# Designing a minibinder for a Terriglobia NUDIX domain-containing protein

Target sequence: MIIQDGRVLLVERAKEPLKGYWSLPGGAVETGEALEDALRREVLEETGLEVEVLGLVEVFERVTRDVEGAAEYHYILLDYVCVPTGGVLCAADDAAQARWFSLAELDGLRITEGTPPVIRKAFAWFAERTARK

Starting binder sequence: SRERERERLARKLLRLFREALDADDEDDAETAQAIIVLYRELRKYLPDDFPDLAGFDLEAFEKRLKELAAKEGPKKAKSAFGGNVALPFKRKKQ

Modelled complex:
């Protein structure tokens, strides 16, 4: 999650599933890739921005099931707070658009499930961190 | 509440670490990667002598992951979910 000036950066998904929904920039870790390198790579690919990773704010889980109803994959979703350090904002790769939103602007947005609560938590986390340096 | 939040994240990461170890079948690069990542995140919260972390051979898992990745090439996990970073691991059939 990338925060600047009281706004969060979201990307509009260009591909199924959930094409046209707004989500946090990011993606899967590639085999053998360090977690922060994966995050920086995905952000750069989707948004053109370079970022500094500040810390972990939330962990979600999703379990998919096969046709027999047995658990097949466990997805661990790690949400970090980042700040921009360089680059020029340009939606690319799997992102149709990249835009900054305030918290108030999220209410009317087609946004991926569970994302608004995490954004609110991340803003609280960021405010607390920056207030005490 | 900040300390409570750190404890909540640590407990969740620890449970996931235990579950990933239980699911490990030694031929699964994604599970090995999830284990490595979870271990490294847990070390931000817990010392290396914490019961679940003590005796964990990170270097052996990193070596195994490297060998598996060389054999199959890079794989991207599909992500249909929100969040910054996704770590899939395959669960054993029940």
């Amino acid at each position: 999650m990338i925060i600047q000036d009281g706004r969060v950066l979201l990307v509009e998904r260009a591909k199924e599933p959930l094409k046209g929904y707004w989500s946090l920039p990011g993606g899967a870790v590639e085999t053998g890739e360090a977690l922060e390198d994966a995050l920086r790579r995905e952000v750069l690919e989707e948004t053109g921005l370079e970022v500094e990773v500040l810390g972990l704010v939330e962990v979600f889980e999703r379990v998919t099931r096969d046709v027999e109803g047995a658990a097949e994959y466990h997805y661990i979703l790690l949400d970090y707070v980042c700040v921009p350090t360089g680059g020029v904002l340009c939606a690319a790769d799997d992102a149709a658009q990249a835009r900054w939103f305030s918290l108030a602007e999220l209410d009317g947005l087609r946004i991926t499930e569970g994302t608004p609560p995490v954004i609110r938590k991340a803003f609280a986390w960021f405010a607390e961190r920056t207030a005490r340096k | 509440s900040r300390e409570r939040e750190r404890e909540r994240l640590a407990r969740k990461l620890l449970r996931l670490f235990r579950e990933a170890l239980d699911a490990d079948d030694e031929d699964d690069a994604e599970t090995a990667q999830a284990i490595i990542v979870l271990y490294r995140e847990l070390r931000k919260y817990l010392p290396d002598d914490f019961p679940d972390l003590a005796g964990f051979d990170l270097e052996a898992f990193e070596k195994r992951l490297k060998e598996l990745a060389a054999k199959e090439g890079p794989k991207k996990a599909k992500s249909a979910f929100g969040g910054n970073v996704a770590l899939p691991f395959k669960r054993k059939k029940q």

All structures and binding outcomes here are computed predictions, not measurements.

## 1. Arg2Glu and Val85Ile

Binder Arg2 grazes target Glu128, while binder Val85, on a strand, rests against target Leu35 and Leu39. Is the variant predicted to bind more strongly or more weakly than its parent, the starting sequence?

Neither; it is about equivalent, and the parent stays. Glu2 forms salt bridges with target Arg129 and Arg132 but sits near the like-charged Glu128. Ile85 also reaches target Ala38, without evident benefit.

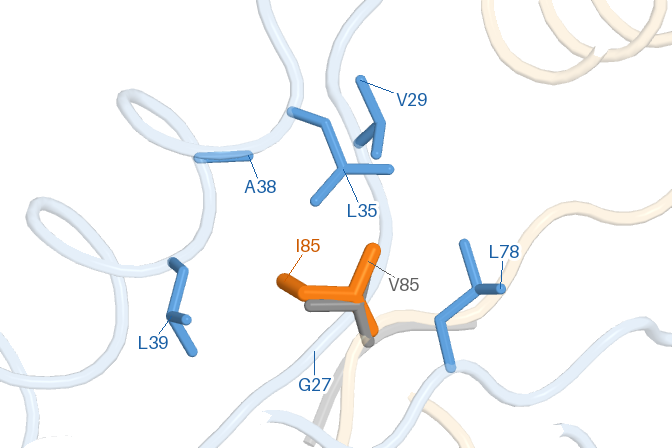
Val85Ile near target Leu35, Ala38 and Leu39, with the old side chain gray, the new one orange and target residues blue. Throughout, dashed lines are the polar contacts of just the one model drawn; a bond that most other predictions lack is treated as absent in the text.

## 2. Lys90Arg

Binder Lys90 lies against target Tyr73. Would arginine hurt the modelled grip?

No, it should hold steady, and the parent is kept. Arg90 preserves the charge and packing, and its added hydrogen bond to Tyr73 seems to matter little.

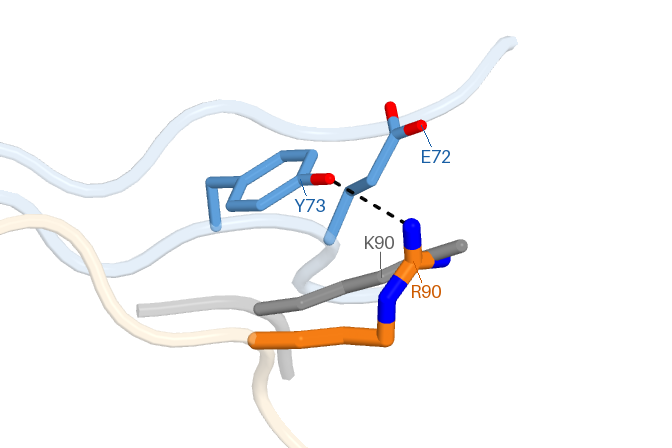
Lys90Arg beside target Glu72 and Tyr73.

## 3. Lys78Leu, Phe81Ile and Gly82His

In the binder's loop, Lys78 has no lasting contact, Phe81 meets target Arg62, Tyr75 and Leu77, and Gly82 brushes target Thr112 and Thr115. Is predicted binding diminished?

No, it is comparable, and the parent stands. Leu78 stays free, Ile81 retains only target Leu77, and His82 makes glancing contacts. The aromatic ring at 81 appears dispensable in this combination.

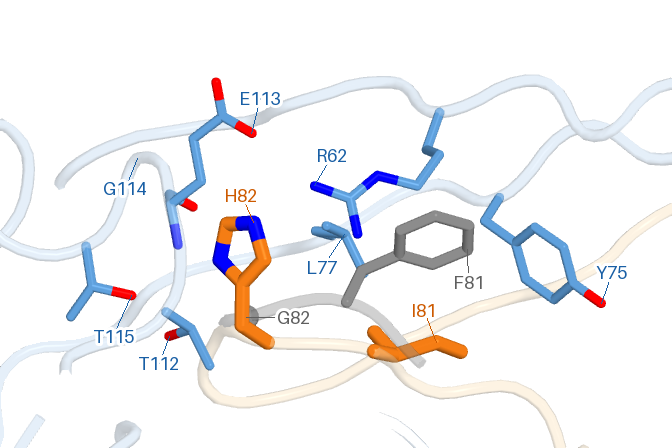
Phe81Ile and Gly82His near target Arg62, Tyr75, Leu77 and Thr115.

## 4. Arg2Gln

Binder Arg2, early in the first helix, only skims target Glu128. If only predicted improvements are worth making, does glutamine qualify?

It doesn't; the prediction is flat, so Arg2 stays. Gln2 hydrogen-bonds to Glu128, but water probably competes well for such a peripheral bond.

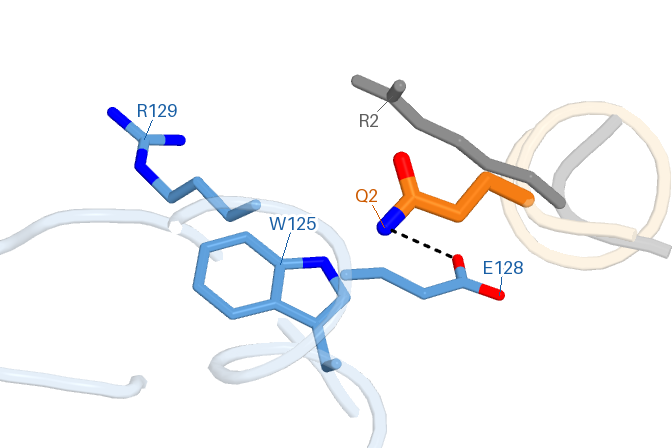
Arg2Gln near target Trp125, Glu128 and Arg129.

## 5. Leu9Ile

Binder Leu9, in the first helix, sits on the target strand at Val57 and Glu58. Does isoleucine make a better or a worse modelled binder?

Neither, so leucine remains. Ile9 shifts onto target Leu56, Glu58 and Val59, apparently trading one set of similar contacts for another.

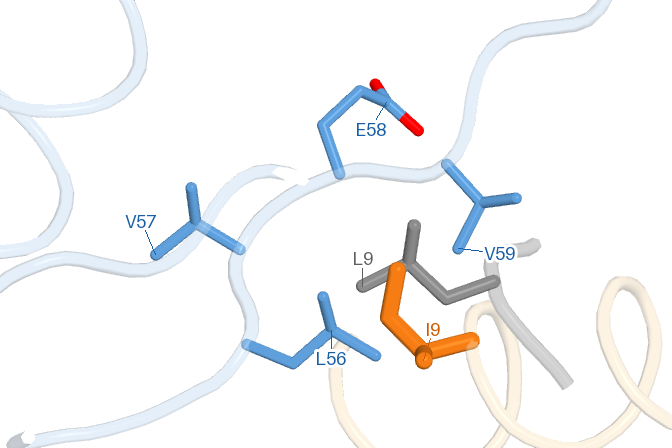
Leu9Ile against target Leu56, Val57, Glu58 and Val59.

## 6. Lys76Phe

Binder Lys76 is a loop residue without a steady target partner. Is the variant computed to be stronger or weaker?

It is about the same and is set aside. Phe76 finds no partner either, so its ring likely adds little buried surface.

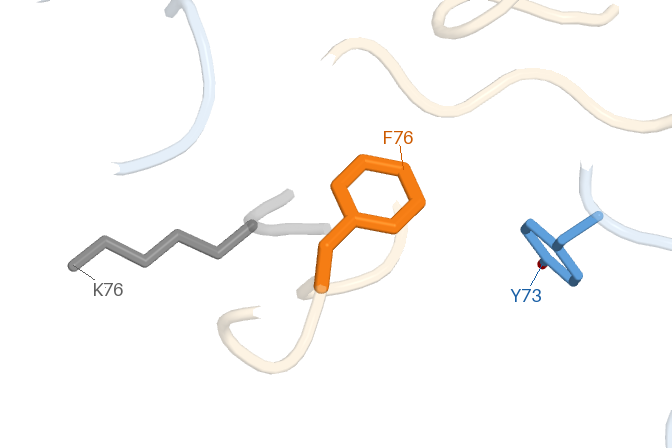
Lys76Phe near target Tyr73, with the old binder overlaid on the new pose.

## 7. Gly83Ser and Arg91Lys

Binder Gly83 grazes target Leu24, Pro25 and Asp79. Binder Arg91 pairs its backbone with target Glu72 and both packs against and hydrogen-bonds to target His74. Would these substitutions loosen the predicted hold?

No, it holds steady, and the parent is retained. Ser83 meets target Leu77 and hydrogen-bonds to Asp79, while Lys91 keeps only the backbone pairing. Gain and loss may cancel.

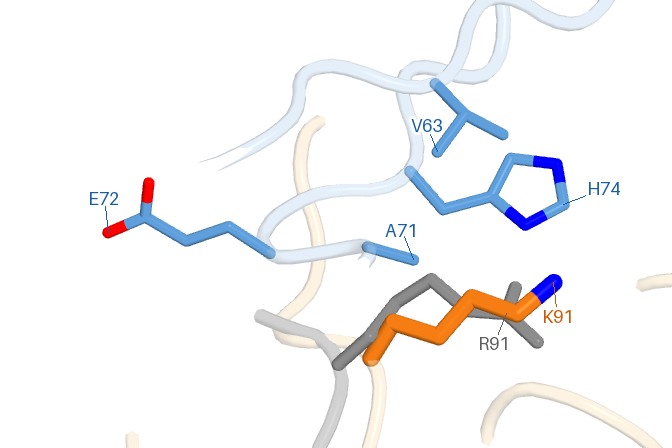
Arg91Lys near target Ala71, Glu72 and His74.

## 8. Leu16Val and Lys78Glu

Binder Leu16, in the first helix, covers target Glu61, His74 and Ile76; binder Lys78 has no stable contact. Does expected binding fall?

No, it is about level, and the parent stays. Val16 loses target His74 but keeps the other two, and Glu78 is unengaged. A somewhat smaller hydrophobic side chain seems sufficient at 16.

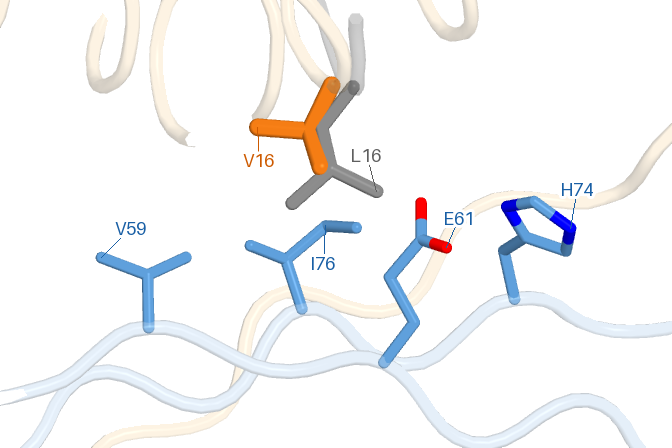
Leu16Val near target Glu61, His74 and Ile76.

## 9. Glu41Leu

Binder Glu41, in the second helix, hydrogen-bonds to target Tyr80. Does leucine earn a place by raising predicted binding?

It doesn't; the result is flat. Leu41 nestles against target Leu35 and Leu78, plausibly replacing the polar bond with packing of similar worth.

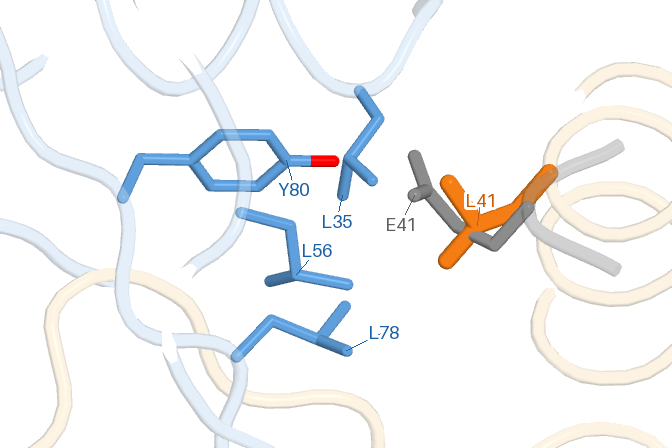
Glu41Leu among target Leu35, Leu78 and Tyr80.

## 10. Gln33Asn and Ser79Arg

Binder Gln33, in the second helix, touches target Thr31 and hydrogen-bonds to the backbone of target Glu30 and Gly32. Binder Ser79, in the loop, has no steady contact. Is the modelled variant better or worse?

It is better and becomes the parent sequence. Asn33 keeps only the Gly32 bond, and Arg79 just brushes target Ala28. Binder Ala86 and Leu87 gain packing on target Ala28 and Ile76, so the strand may seat better, but neither substitution can be credited alone.

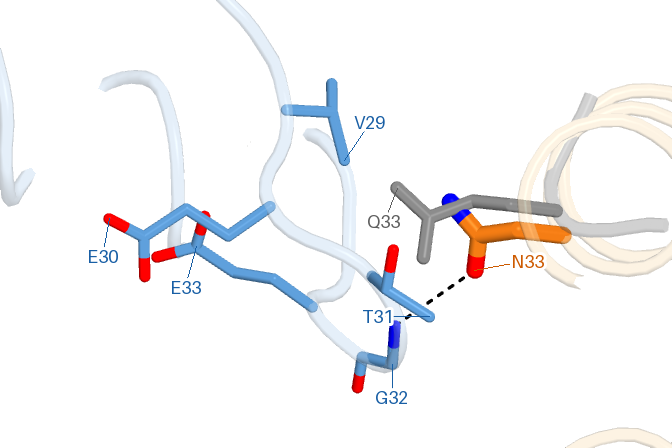
Gln33Asn beside target Glu30, Thr31 and Gly32.

## 11. Leu9Tyr

Binder Leu9 contacts target Val57 and Glu58. Does tyrosine give stronger or weaker predicted binding?

Stronger, and Tyr9 joins the parent sequence. It spans target Leu56 through Val59 and hydrogen-bonds to the Val57 backbone. Since isoleucine changed little, the likely advantage is a broad ring with a hydroxyl that can bond to the strand.

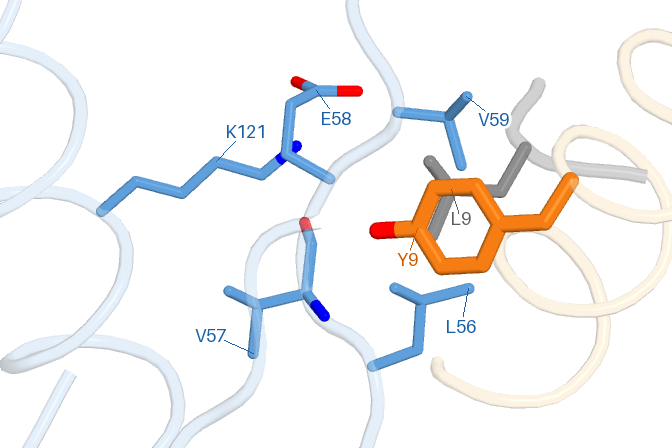
Leu9Tyr with target Leu56 through Val59 and Lys121.

## 12. Asn84Ser

Binder Asn84, just before the strand, lies against target Asp79 and shares a backbone hydrogen bond with target Gly27. Would serine hurt the computed grip?

Yes, it weakens it, so Asn84 stays. Ser84 keeps the Gly27 bond, touches target Leu77 and hydrogen-bonds to Asp79. These contacts don't explain the loss; asparagine may better support the local backbone shape.

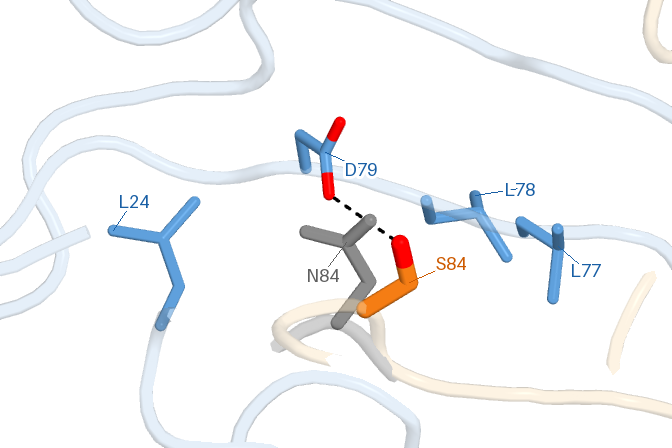
Asn84Ser near target Leu24, Leu77 and Asp79.

## 13. Leu16Met, Glu30Gln and Phe89Ile

Binder Leu16 and the strand residue Phe89 both press on target His74 and Ile76, while binder Glu30 grazes target Tyr73. Is predicted binding diminished?

Yes, greatly, and the variant is dropped. Met16 moves onto target Val59, Glu61 and Ile76, and Gln30 still grazes Tyr73. Ile89 keeps its backbone bond and Ile76 contact, but neither it nor Met16 packs against His74. Leu16Val tolerated losing that contact with Phe89 present, so losing both may be the problem, though no substitution is isolated.

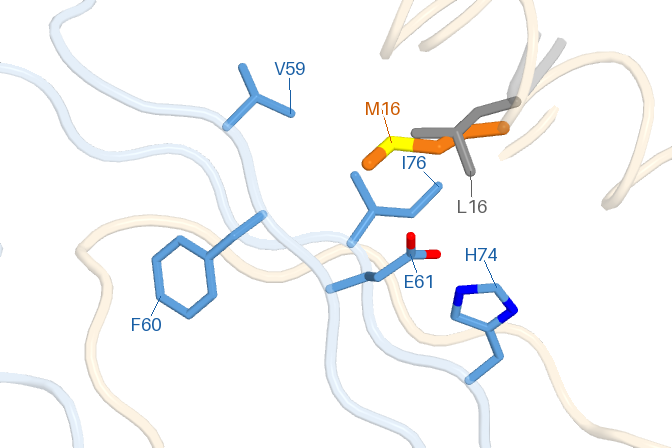
Leu16Met near target Val59, Glu61, His74 and Ile76.

## 14. Glu19Gln, Glu41Met and Lys93Arg

In this parent, binder Glu19 skims target His74, binder Glu41 rests on target Leu35, and binder Lys93 has no lasting contact. Does the trio qualify as a predicted improvement?

It doesn't; binding goes down, and the parent stands. Gln19 brushes target Glu61 and His74, Met41 adds target Leu78, and Arg93 stays free. Binder Phe81 loses target Tyr75, but that was tolerated in variant 3, so the cause is unclear.

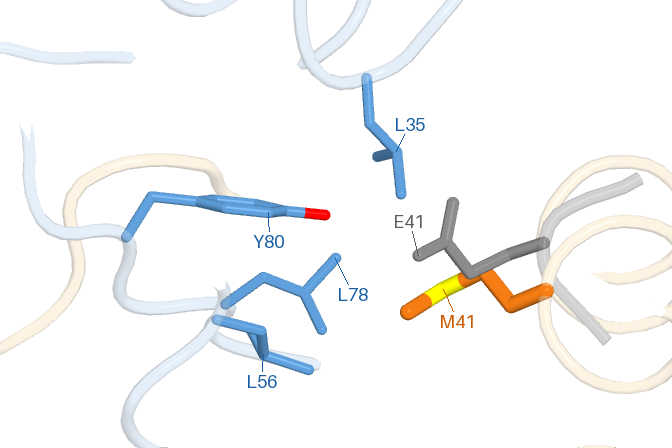
Glu41Met among target Leu35, Leu78 and Tyr80.

## 15. Ala77Pro, Ala80Glu and Ala86Glu

In the binder's loop, Ala77 lacks a steady partner and Ala80 grazes target Arg13. Binder Ala86 forms backbone hydrogen bonds with target Gly27 and Val29. Is the result a better or a worse predicted binder?

A better one, and it becomes the parent sequence. Pro77 meets target Ala28, Glu80 meets target Tyr75, and Glu86 adds target Leu77 while keeping its backbone bonds. Binder Arg79 now hydrogen-bonds to the backbone of target Leu24 and Gly26. Proline may stiffen the loop in a useful shape, but the three share the credit.

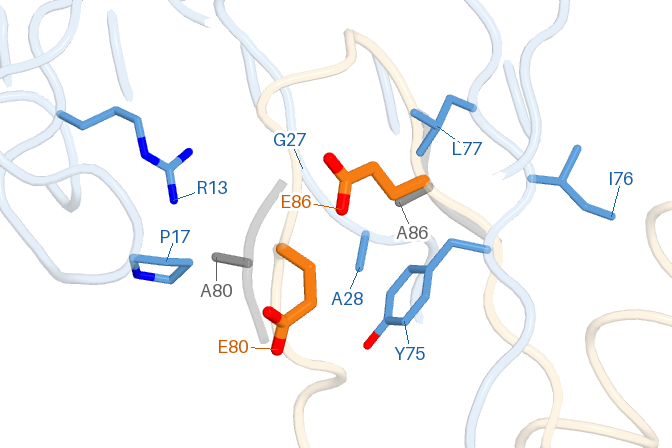
Ala80Glu and Ala86Glu near target Arg13, Ala28, Tyr75 and Leu77.

## 16. Arg2Glu and Tyr45Phe

Binder Arg2 sits near the like-charged target Arg129 and Arg132; binder Tyr45, in the second helix, brushes target Leu56. Is modelled binding stronger or weaker?

Weaker, so the parent is kept. Glu2 forms a salt bridge with target Arg132, while Phe45 has no steady contact. Arg2Glu was tolerated in variant 1, which casts suspicion on the missing hydroxyl at 45, although the background differs.

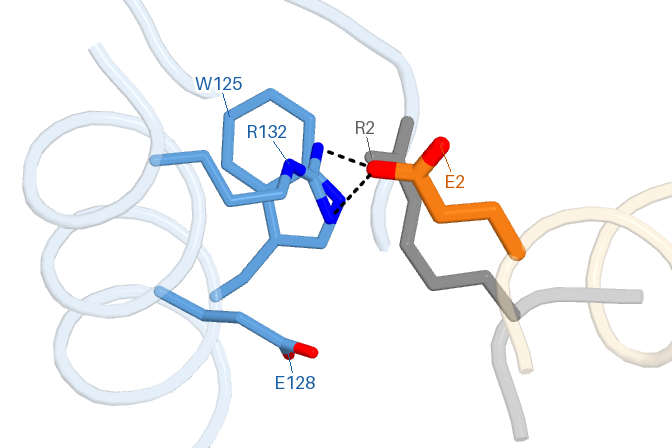
Arg2Glu near target Trp125, Glu128 and Arg132.

## 17. Val85Leu

Binder Val85 now packs against target Leu39 and Tyr80, pairing its backbone with target Leu78. Would leucine hurt the predicted hold?

Yes, it weakens it, and valine stays. Leu85 keeps those contacts and adds target Val29, Leu35 and Ala38. As isoleucine was tolerated earlier, shape probably matters more than size: valine and isoleucine branch at the beta carbon, which favors strands.

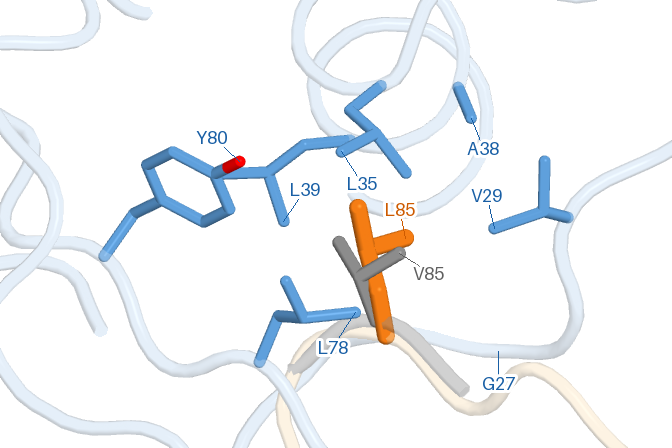
Val85Leu among target Val29, Leu35, Ala38, Leu39 and Tyr80.

## 18. Leu16Ala and Val85Leu

Binder Leu16 covers target His74 and Ile76, and binder Val85 meets target Leu39 and Tyr80. Is computed binding diminished?

Yes, sharply, and the parent remains. Leu85 makes the same contacts as in variant 17, while Ala16 touches only target Ile76. Binder Leu38 also loses Ile76, and binder Arg15 loses its salt bridge to target Glu61. The drop exceeds that of Val85Leu alone, suggesting that alanine, unlike valine, underfills this patch.

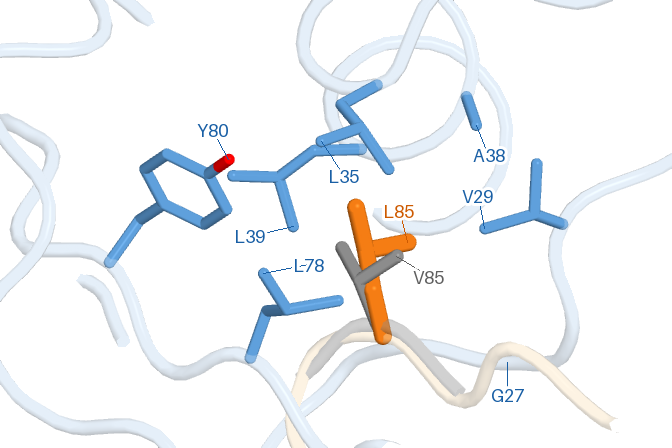
Val85Leu with target Val29, Leu35, Leu39, Leu78 and Tyr80.

## What this target wants from a binder

The best design is variant 15, predicted to bind far better than the start, with a confidently modelled interface. It carries Leu9Tyr, Gln33Asn, Ala77Pro, Ser79Arg, Ala80Glu and Ala86Glu.

Final binder sequence: SRERERERYARKLLRLFREALDADDEDDAETANAIIVLYRELRKYLPDDFPDLAGFDLEAFEKRLKELAAKEGPKKPKREFGGNVELPFKRKKQ

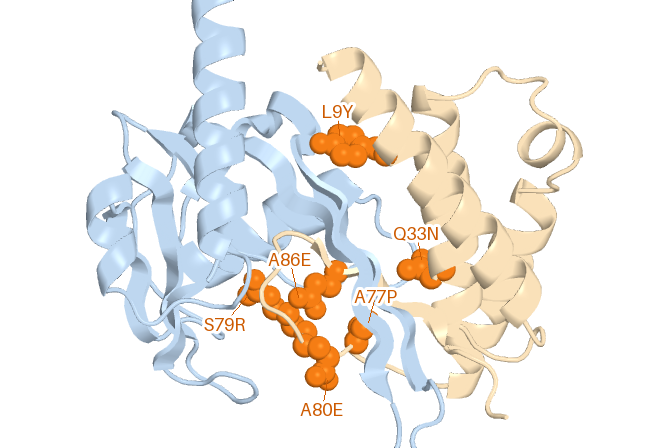
The final complex, with the target pale blue, the binder pale orange and side chains that differ from the start as orange spheres.

The predictions favor a binder whose residues 84 to 91 make backbone hydrogen bonds with target Gly27, Val29 and the Glu72 to Leu78 strand. Within that stretch they favor asparagine at 84, a beta-branched residue at 85 and, less certainly, phenylalanine at 89 over target His74 and Ile76.

On the binder's first helix, they favor tyrosine at 9 across target Leu56 to Val59 and a medium hydrophobic residue at 16, with Arg8 and Arg15 pairing with target Glu58 and Glu61. Asn33 and the loop residues Pro77, Arg79, Glu80 and Glu86 help only as tested, in groups; Arg79 ends up bonded to the target backbone and salt-bridged to target Glu46.

The predictions argue against serine at binder position 84, leucine at 85, alanine at 16, and giving up both contacts from 16 and 89 to target His74. Extra contacts alone, including salt bridges from binder position 2, are no reliable sign of stronger predicted binding.